# Mutating a minibinder against a Chryseobacterium DUF1508 protein

The target is a DUF1508 domain-containing protein from an unclassified Chryseobacterium.

Target sequence: MNNNYNIVITETPSGYYNFILKNDKSSLLFSENYTSRSGCNNGAESLKINAKKISNYTSLKNQTKYFFIVKAANGQILAQSKKYESESKLRNEIEKIILIFENNISIINE

Starting binder: MSLLEKLFDALDRAMEAAGISMQRRIALYEALELSPGNRDAYRRIVRRHLSPEERRRVRRAFEEQVRGLPGEEADELRRELGAYIPGDEER

A model of the two together, with the target as the first chain:
Amino acid sequence: MNNNYNIVITETPSGYYNFILKNDKSSLLFSENYTSRSGCNNGAESLKINAKKISNYTSLKNQTKYFFIVKAANGQILAQSKKYESESKLRNEIEKIILIFENNISIINE
Amino acid sequence: MSLLEKLFDALDRAMEAAGISMQRRIALYEALELSPGNRDAYRRIVRRHLSPEERRRVRRAFEEQVRGLPGEEADELRRELGAYIPGDEER
Repeated sequence: MNNNYNIVITETPSGYYNFILKNDKSSLLFSENYTSRSGCNNGAESLKINAKKISNYTSLKNQTKYFFIVKAANGQILAQSKKYESESKLRNEIEKIILIFENNISIINE
Repeated sequence: MSLLEKLFDALDRAMEAAGISMQRRIALYEALELSPGNRDAYRRIVRRHLSPEERRRVRRAFEEQVRGLPGEEADELRRELGAYIPGDEER
């Protein structure tokens, strides 16, 4: 498994900004859209802080698949995860993501 | 992949394509977590969380998701969508 994850900020074709927790192989967390690069960067910095605490994670499902969200202290949704086929896989991925954030993570502006 | 898995995968993509914000999609999913889990409850919660215009946009985006599928499969998904997403006239 590749562990070189970064938070990558990009501009969408429609002129918004978002960030993604990703490496060469996979994308794990996806932010909301932001109207400015600076707002997006502030959201990414907030994710670095808040994703370290399991209490900021909420598990959900879409009827058939599982995913989770990460919230800021004020309750704002910072990111949602990709979908997973089981609760146990979701739990394992949450633990993995917390460990990723406990290490140094770069925010990269593309 | 089961019919229901295909339906809800396509519906998730349709809601994103229809411009339903992340916050609002999450509020919908949280409300669904608290419901009895039947189709009538799903439809009531969707009606409460999405406006008629938003539901129209979702239905259009869903059509784009299924247009490339074999005709019988696409028709089956269209029928199932109607069971979960109310129309203005419930059609």

All structures and effects described here are predicted by computation, not measured, and real binding may differ.

## R25Y

R25Y is predicted to be beneficial relative to the starting binder. In binder helix 2, R25 hydrogen-bonds to target Q80, whereas tyrosine lies against both Q80 and F67. This aromatic packing may outweigh the packing lost elsewhere, between binder D12, M22 and Y29 and target N62, A79 and F67, respectively. The mutant becomes the parent.

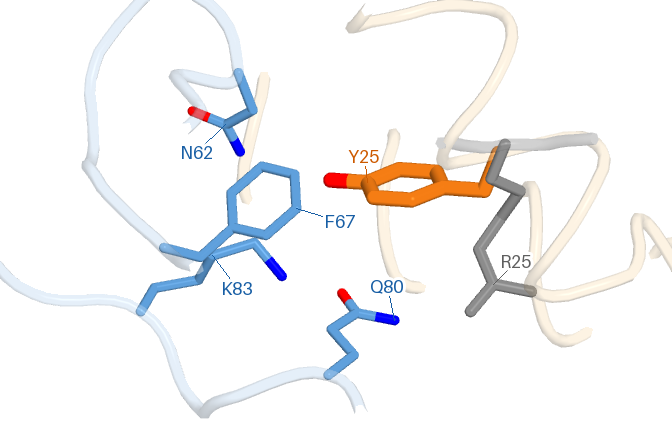
R25Y, with the old side chain in gray, the new one in orange and target N62, F67, Q80 and K83 in blue. Only one of the repeated predictions is pictured each time, with dashes for its possible hydrogen bonds; the description keeps to bonds found in a majority of the models.

## E33K

With E33K, predicted affinity falls. The helix 2 glutamate hydrogen-bonds to the backbone of target K61. Lysine instead bonds to the backbone of target S59 and rests on L60, while binder Y29 regains target F67. These contacts do not explain the decline. The parent keeps E33.

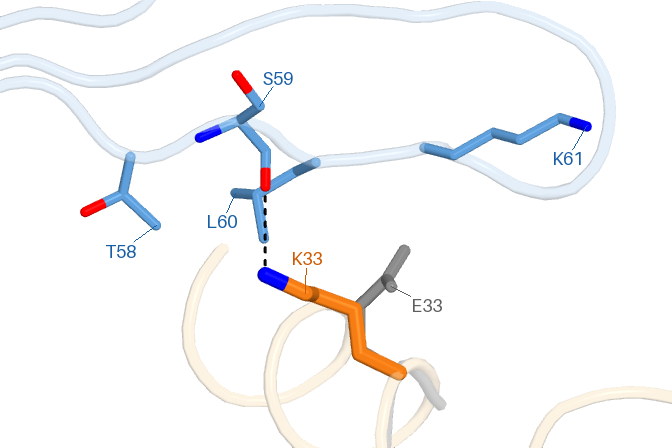
E33K beside target T58, S59, L60 and K61.

## D9S + Y25H + L32M

D9S + Y25H + L32M comes out far behind in the prediction. Serine loses the helix 1 salt bridge to target K65, and histidine does not maintain the tyrosine's packing on target F67 and Q80, although binder Y29 regains F67. Binder position 32 only grazes target Q63 with either side chain. Either loss could be responsible, and none of the mutations is kept.

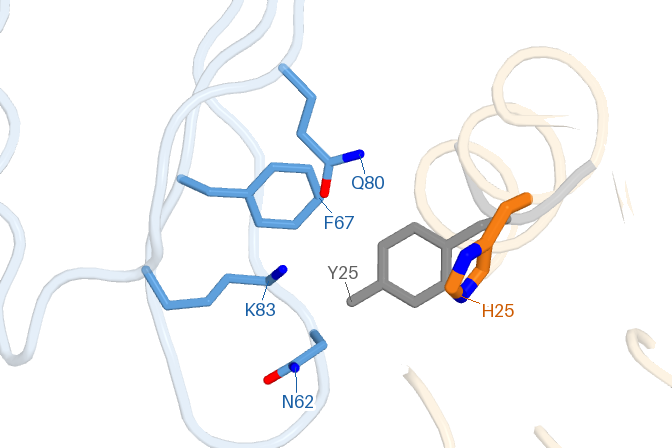
Y25H near target N62, F67, Q80 and K83.

## L4Q + I26V

The modelled interaction gets stronger with L4Q + I26V. Binder position 4, in helix 1, just brushes target T64 before and after. Valine, one carbon smaller than isoleucine, keeps the hydrophobic contact with target I69 and I77, and binder M22 recovers target A79. Such small shifts give no clear explanation for the gain. Both mutations pass into the new parent.

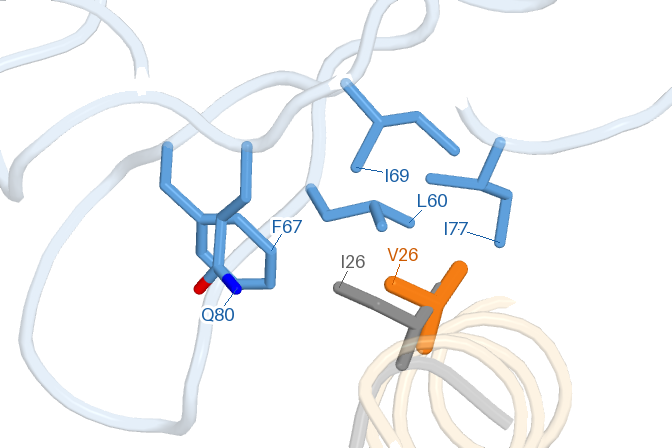
I26V among target L60, F67, I69, I77 and Q80.

## F8T + Y25E

F8T + Y25E is predicted to be severely damaging. In the parent, F8 on helix 1 leans against target Q63, and Y25 covers target F67. With both rings replaced by smaller polar or charged groups, the binder can no longer be placed reliably. Lost packing is a plausible cause, and the parent stands.

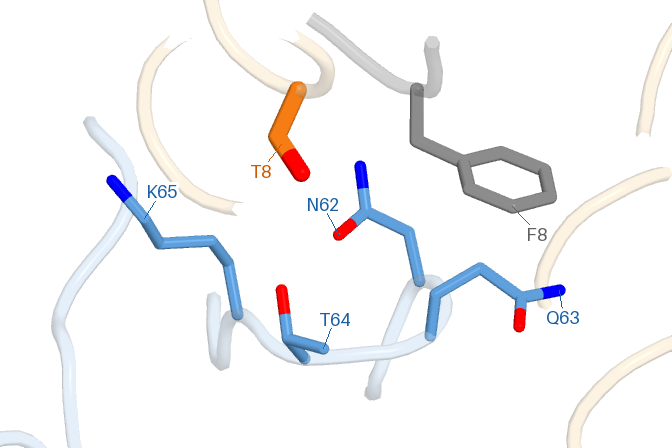
F8T next to target N62, Q63, T64 and K65.

## Y29S + E33G + A74E

Predicted affinity falls sharply with Y29S + E33G + A74E. The parent's Y29 contacts target N62, its E33 skims target L60 and K61, and its A74, in helix 5, has no consistent partner. The mutant's position on the target is uncertain. Removing the ring and putting a flexible glycine into helix 2 could both contribute. The mutations are dropped.

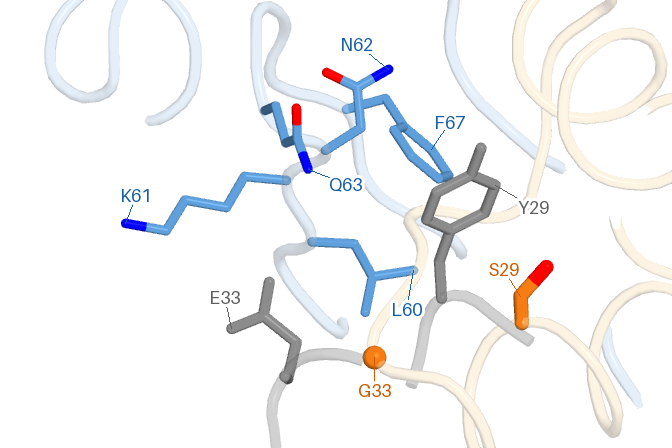
Y29S and E33G with target L60, K61, N62, Q63 and F67.

## V26I + Y29H + E33K

V26I + Y29H + E33K comes out ahead in the prediction. The restored isoleucine meets target I69 and I77, as valine does. Histidine keeps the tyrosine's contact with target N62 and adds F67. Lysine replaces a marginal glutamate contact with a hydrogen bond to the backbone of target S59 and packing on L60. Binder M22 loses target I77 and A79.

E33K alone makes the same contacts in an earlier parent yet is predicted to be deleterious there, so either its value depends on its surroundings or the other mutations outweigh it. This mutant becomes the parent.

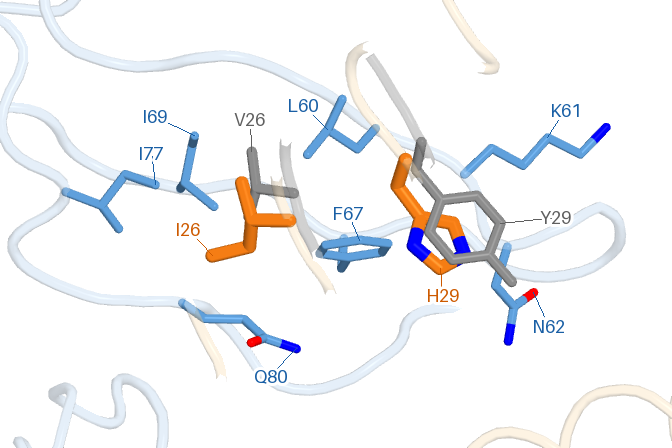
V26I and Y29H with target L60, N62, F67, I69 and I77.

## Q4L + M22F + L32Y

Q4L + M22F + L32Y is predicted to be strongly deleterious. The parent's M22, in helix 2, fits against target S31, E32 and Q80, while its Q4 and L32 are peripheral. No dependable complex emerges for the mutant. A rigid ring may fit poorly where flexible methionine sits, but the other mutations could also matter. The parent is retained.

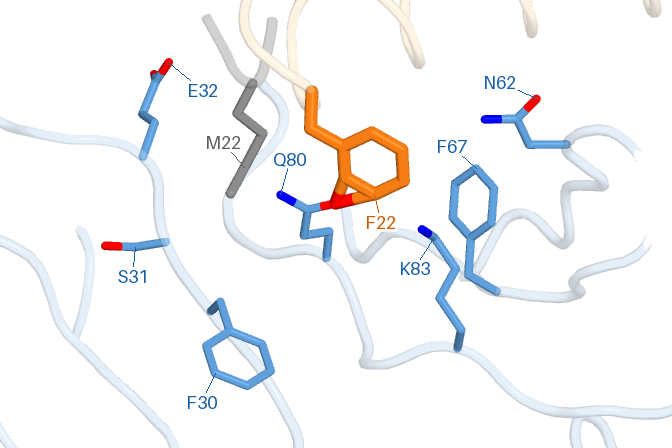
M22F near target F30, S31, E32 and Q80.

## E30P

E30P makes the modelled interaction much weaker. Binder E30 lies on target L60 and forms a salt bridge with K71, whereas the mutant has no well-defined placement. Proline removes the charge and lacks the backbone NH that a helix uses, so it probably also distorts helix 2. The parent keeps E30.

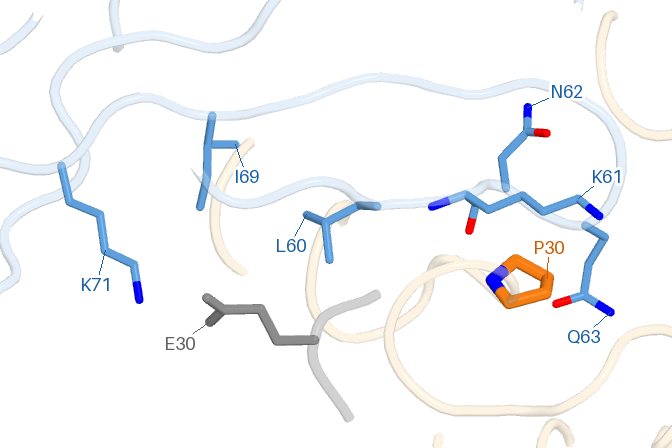
E30P overlaid on the parent's pose, with target L60, I69 and K71.

## E30R

Predicted affinity falls with E30R. Arginine preserves the packing on target L60, but puts a positive charge next to target K71 in place of the salt bridge. With that packing intact, the charge reversal is the likely cost. The mutation is not kept.

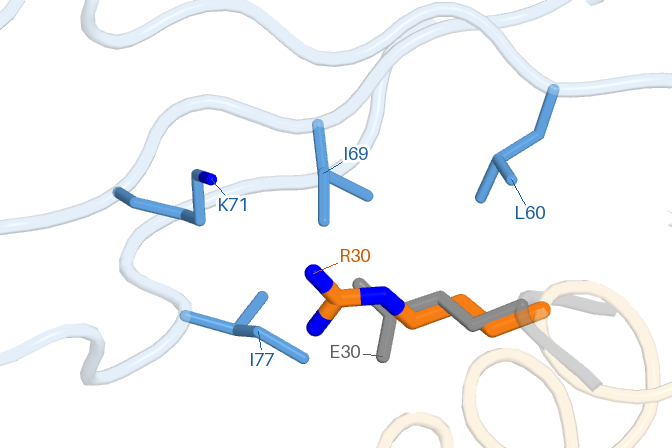
E30R beside target L60, I69, K71 and I77.

## E30A + K33E

E30A + K33E is predicted to be highly damaging. Alanine cannot pair with target K71, and the second mutation removes the lysine that reaches target S59 and L60. The resulting complex is too uncertain to read. Weakening both helix 2 contacts around target L60 may be the cause, and the parent is unchanged.

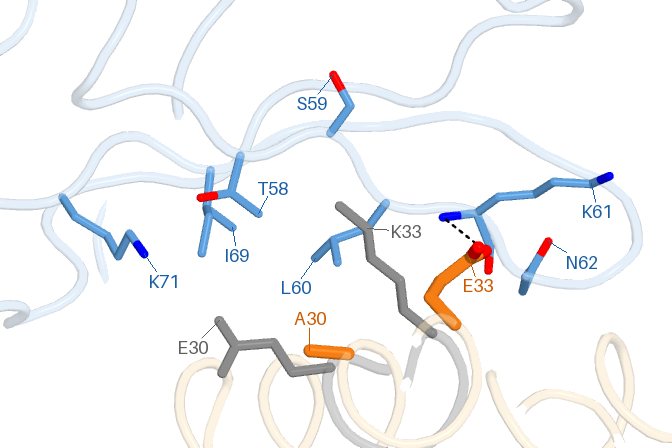
E30A and K33E with target S59, L60, K61 and K71.

## M22L + Y25F

M22L + Y25F lands far behind the parent in the prediction. Phenylalanine lacks the hydroxyl of Y25, which in this parent hydrogen-bonds to target K83 while the ring meets F67 and Q80. Leucine puts a branched side chain where methionine touches target S31, E32 and Q80. Both swaps are conservative, yet the mutant finds no reliable docking position. Either could be responsible, and both are dropped.

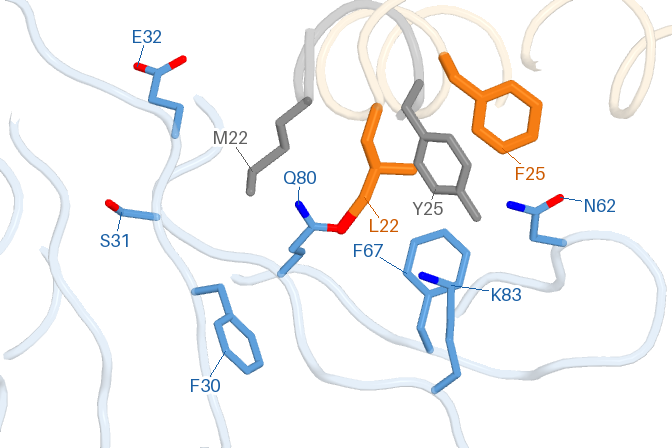
M22L and Y25F among target S31, E32, F67, Q80 and K83.

## D12S

D12S sends predicted affinity steeply down. From helix 1, D12 both packs against and hydrogen-bonds to target N62, and it forms a salt bridge with target K83. Serine is shorter and uncharged, and the binder's placement becomes doubtful. This suggests that the aspartate is an anchor, and it stays in the parent.

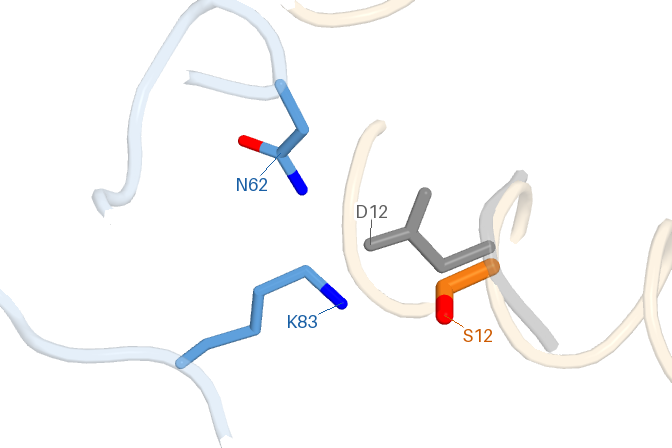
D12S superimposed on the parent's pose, with target N62 and K83.

## Y25R

The reversion Y25R is predicted to be very deleterious. It removes the ring on target F67 and Q80 and the hydroxyl bonded to K83, leaving no trustworthy arrangement. Arginine does reach target Q80 in the starting binder, but both comparisons favor tyrosine, probably in part for its aromatic packing. Y25 is retained.

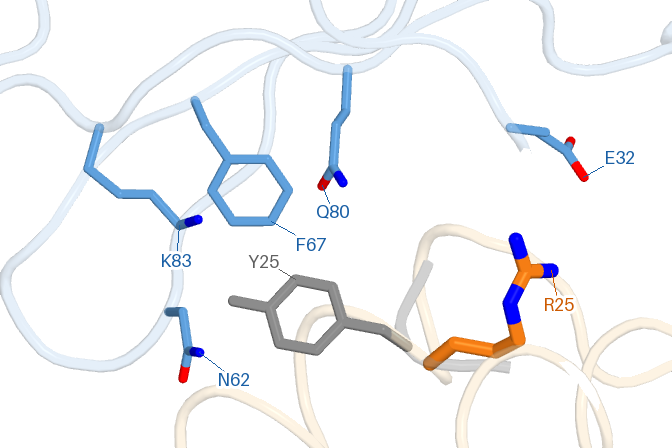
Y25R near target E32, N62, F67, Q80 and K83.

## F8L + M22Y + K33F

With F8L + M22Y + K33F, the modelled interaction gets far weaker. The mutations remove the ring beside target Q63, add bulk near target S31, E32 and Q80, and eliminate the amine available to the backbone of target S59. The mutant cannot be positioned with confidence, and the three effects cannot be separated. The parent stands.

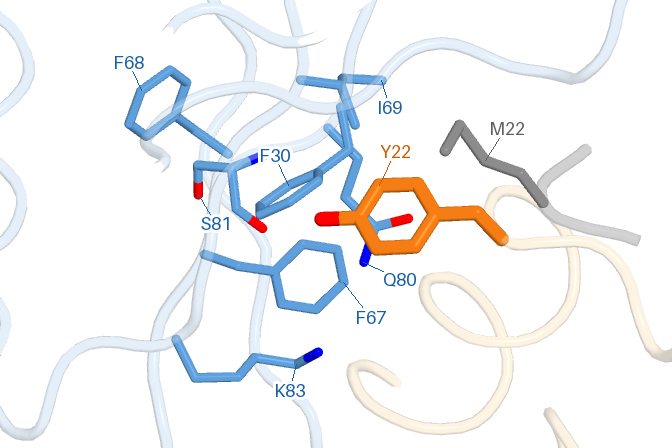
M22Y laid onto the parent's pose, with target F30, F67, I69, Q80 and K83.

## H29F + E30V

H29F + E30V trails the parent by a wide margin in the prediction. Binder H29 touches target N62 and F67, and binder E30 engages target L60 and K71. With two nonpolar replacements, the binding geometry is unresolved. Losing the salt bridge fits the other position 30 results, though H29F may add to the cost. Neither is carried forward.

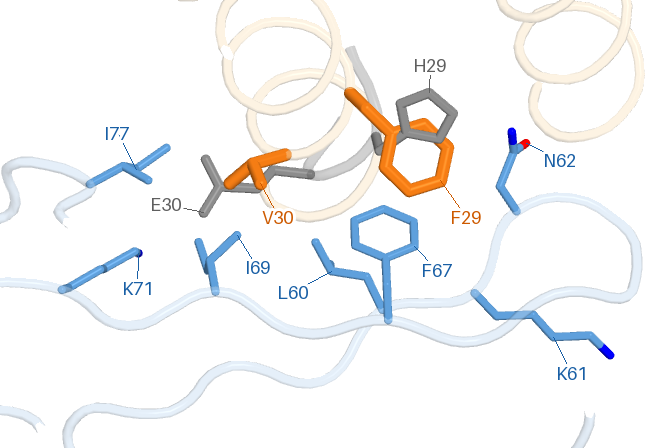
H29F and E30V with target L60, N62, F67 and K71.

## E5R + D9G

Predicted affinity drops heavily for E5R + D9G. In the parent's helix 1, E5 rests on target T64 and D9 pairs with target K65, but the mutant's contacts cannot be assigned. Glycine removes the salt bridge and may loosen the helix, while arginine could repel that same lysine. Both mutations are discarded.

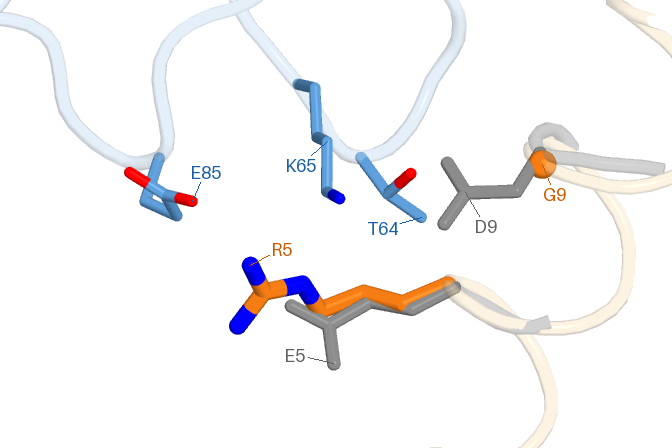
E5R and D9G overlaid on the parent's pose, with target T64, K65 and E85.

## Y25E

Y25E alone is predicted to be severely damaging. Tyrosine's contacts with target F67, Q80 and K83 give way to an ill-defined complex. Glutamate could in principle pair with target K83, but it apparently cannot substitute for the ring. The parent keeps Y25.

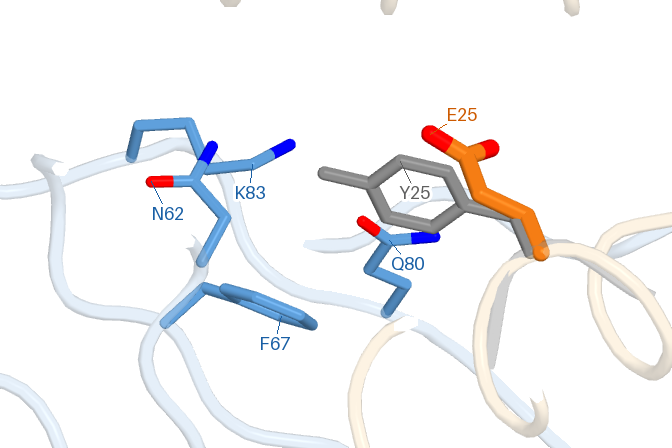
Y25E beside target N62, F67, Q80 and K83.

## L4Q + R25Y + Y29H + E33K

The best design is the parent produced by V26I + Y29H + E33K, and it comes out far ahead of the starting binder in the prediction, with a confidently modelled interface. Because position 26 returns to isoleucine, its net mutations are L4Q + R25Y + Y29H + E33K.

Final binder: MSLQEKLFDALDRAMEAAGISMQRYIALHEALKLSPGNRDAYRRIVRRHLSPEERRRVRRAFEEQVRGLPGEEADELRRELGAYIPGDEER

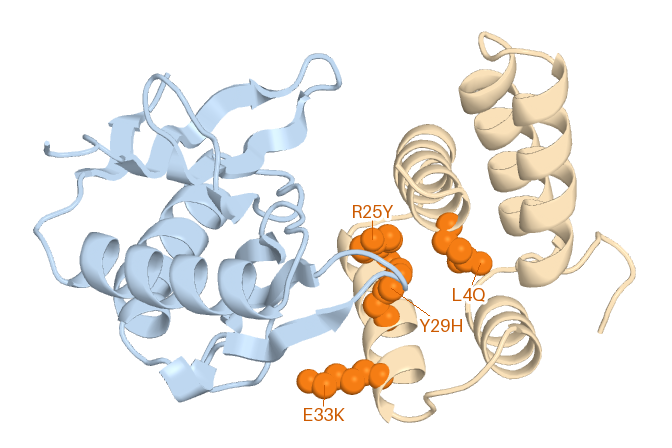
The final complex, with the target in pale blue, the binder in pale orange and side chains that differ from the start as orange spheres.

The predictions favor a binder whose helix 2 covers the target's hydrophobic L60, F67, I69 and I77, with acidic side chains meeting the nearby target lysines. Single mutations give the clearest support to three binder residues: Y25, with a ring for target F67 and Q80 and a hydroxyl for K83; D12, for target N62 and K83; and E30, for target L60 and K71.

Other preferences rest on combined mutations and are less certain. On helix 1, they are E5, aromatic F8 and acidic D9, facing the target's loop from Q63 to K65. On helix 2, they are flexible M22, isoleucine or valine at 26, and H29 with K33, the lysine appearing in a predicted gain only in combination.

The predictions argue against replacing Y25 with a charged residue, trimming D12 to serine, or putting a positive charge or proline at binder position 30. More tentatively, they disfavor aromatic or branched replacements for M22 and glycine in the contacting helices.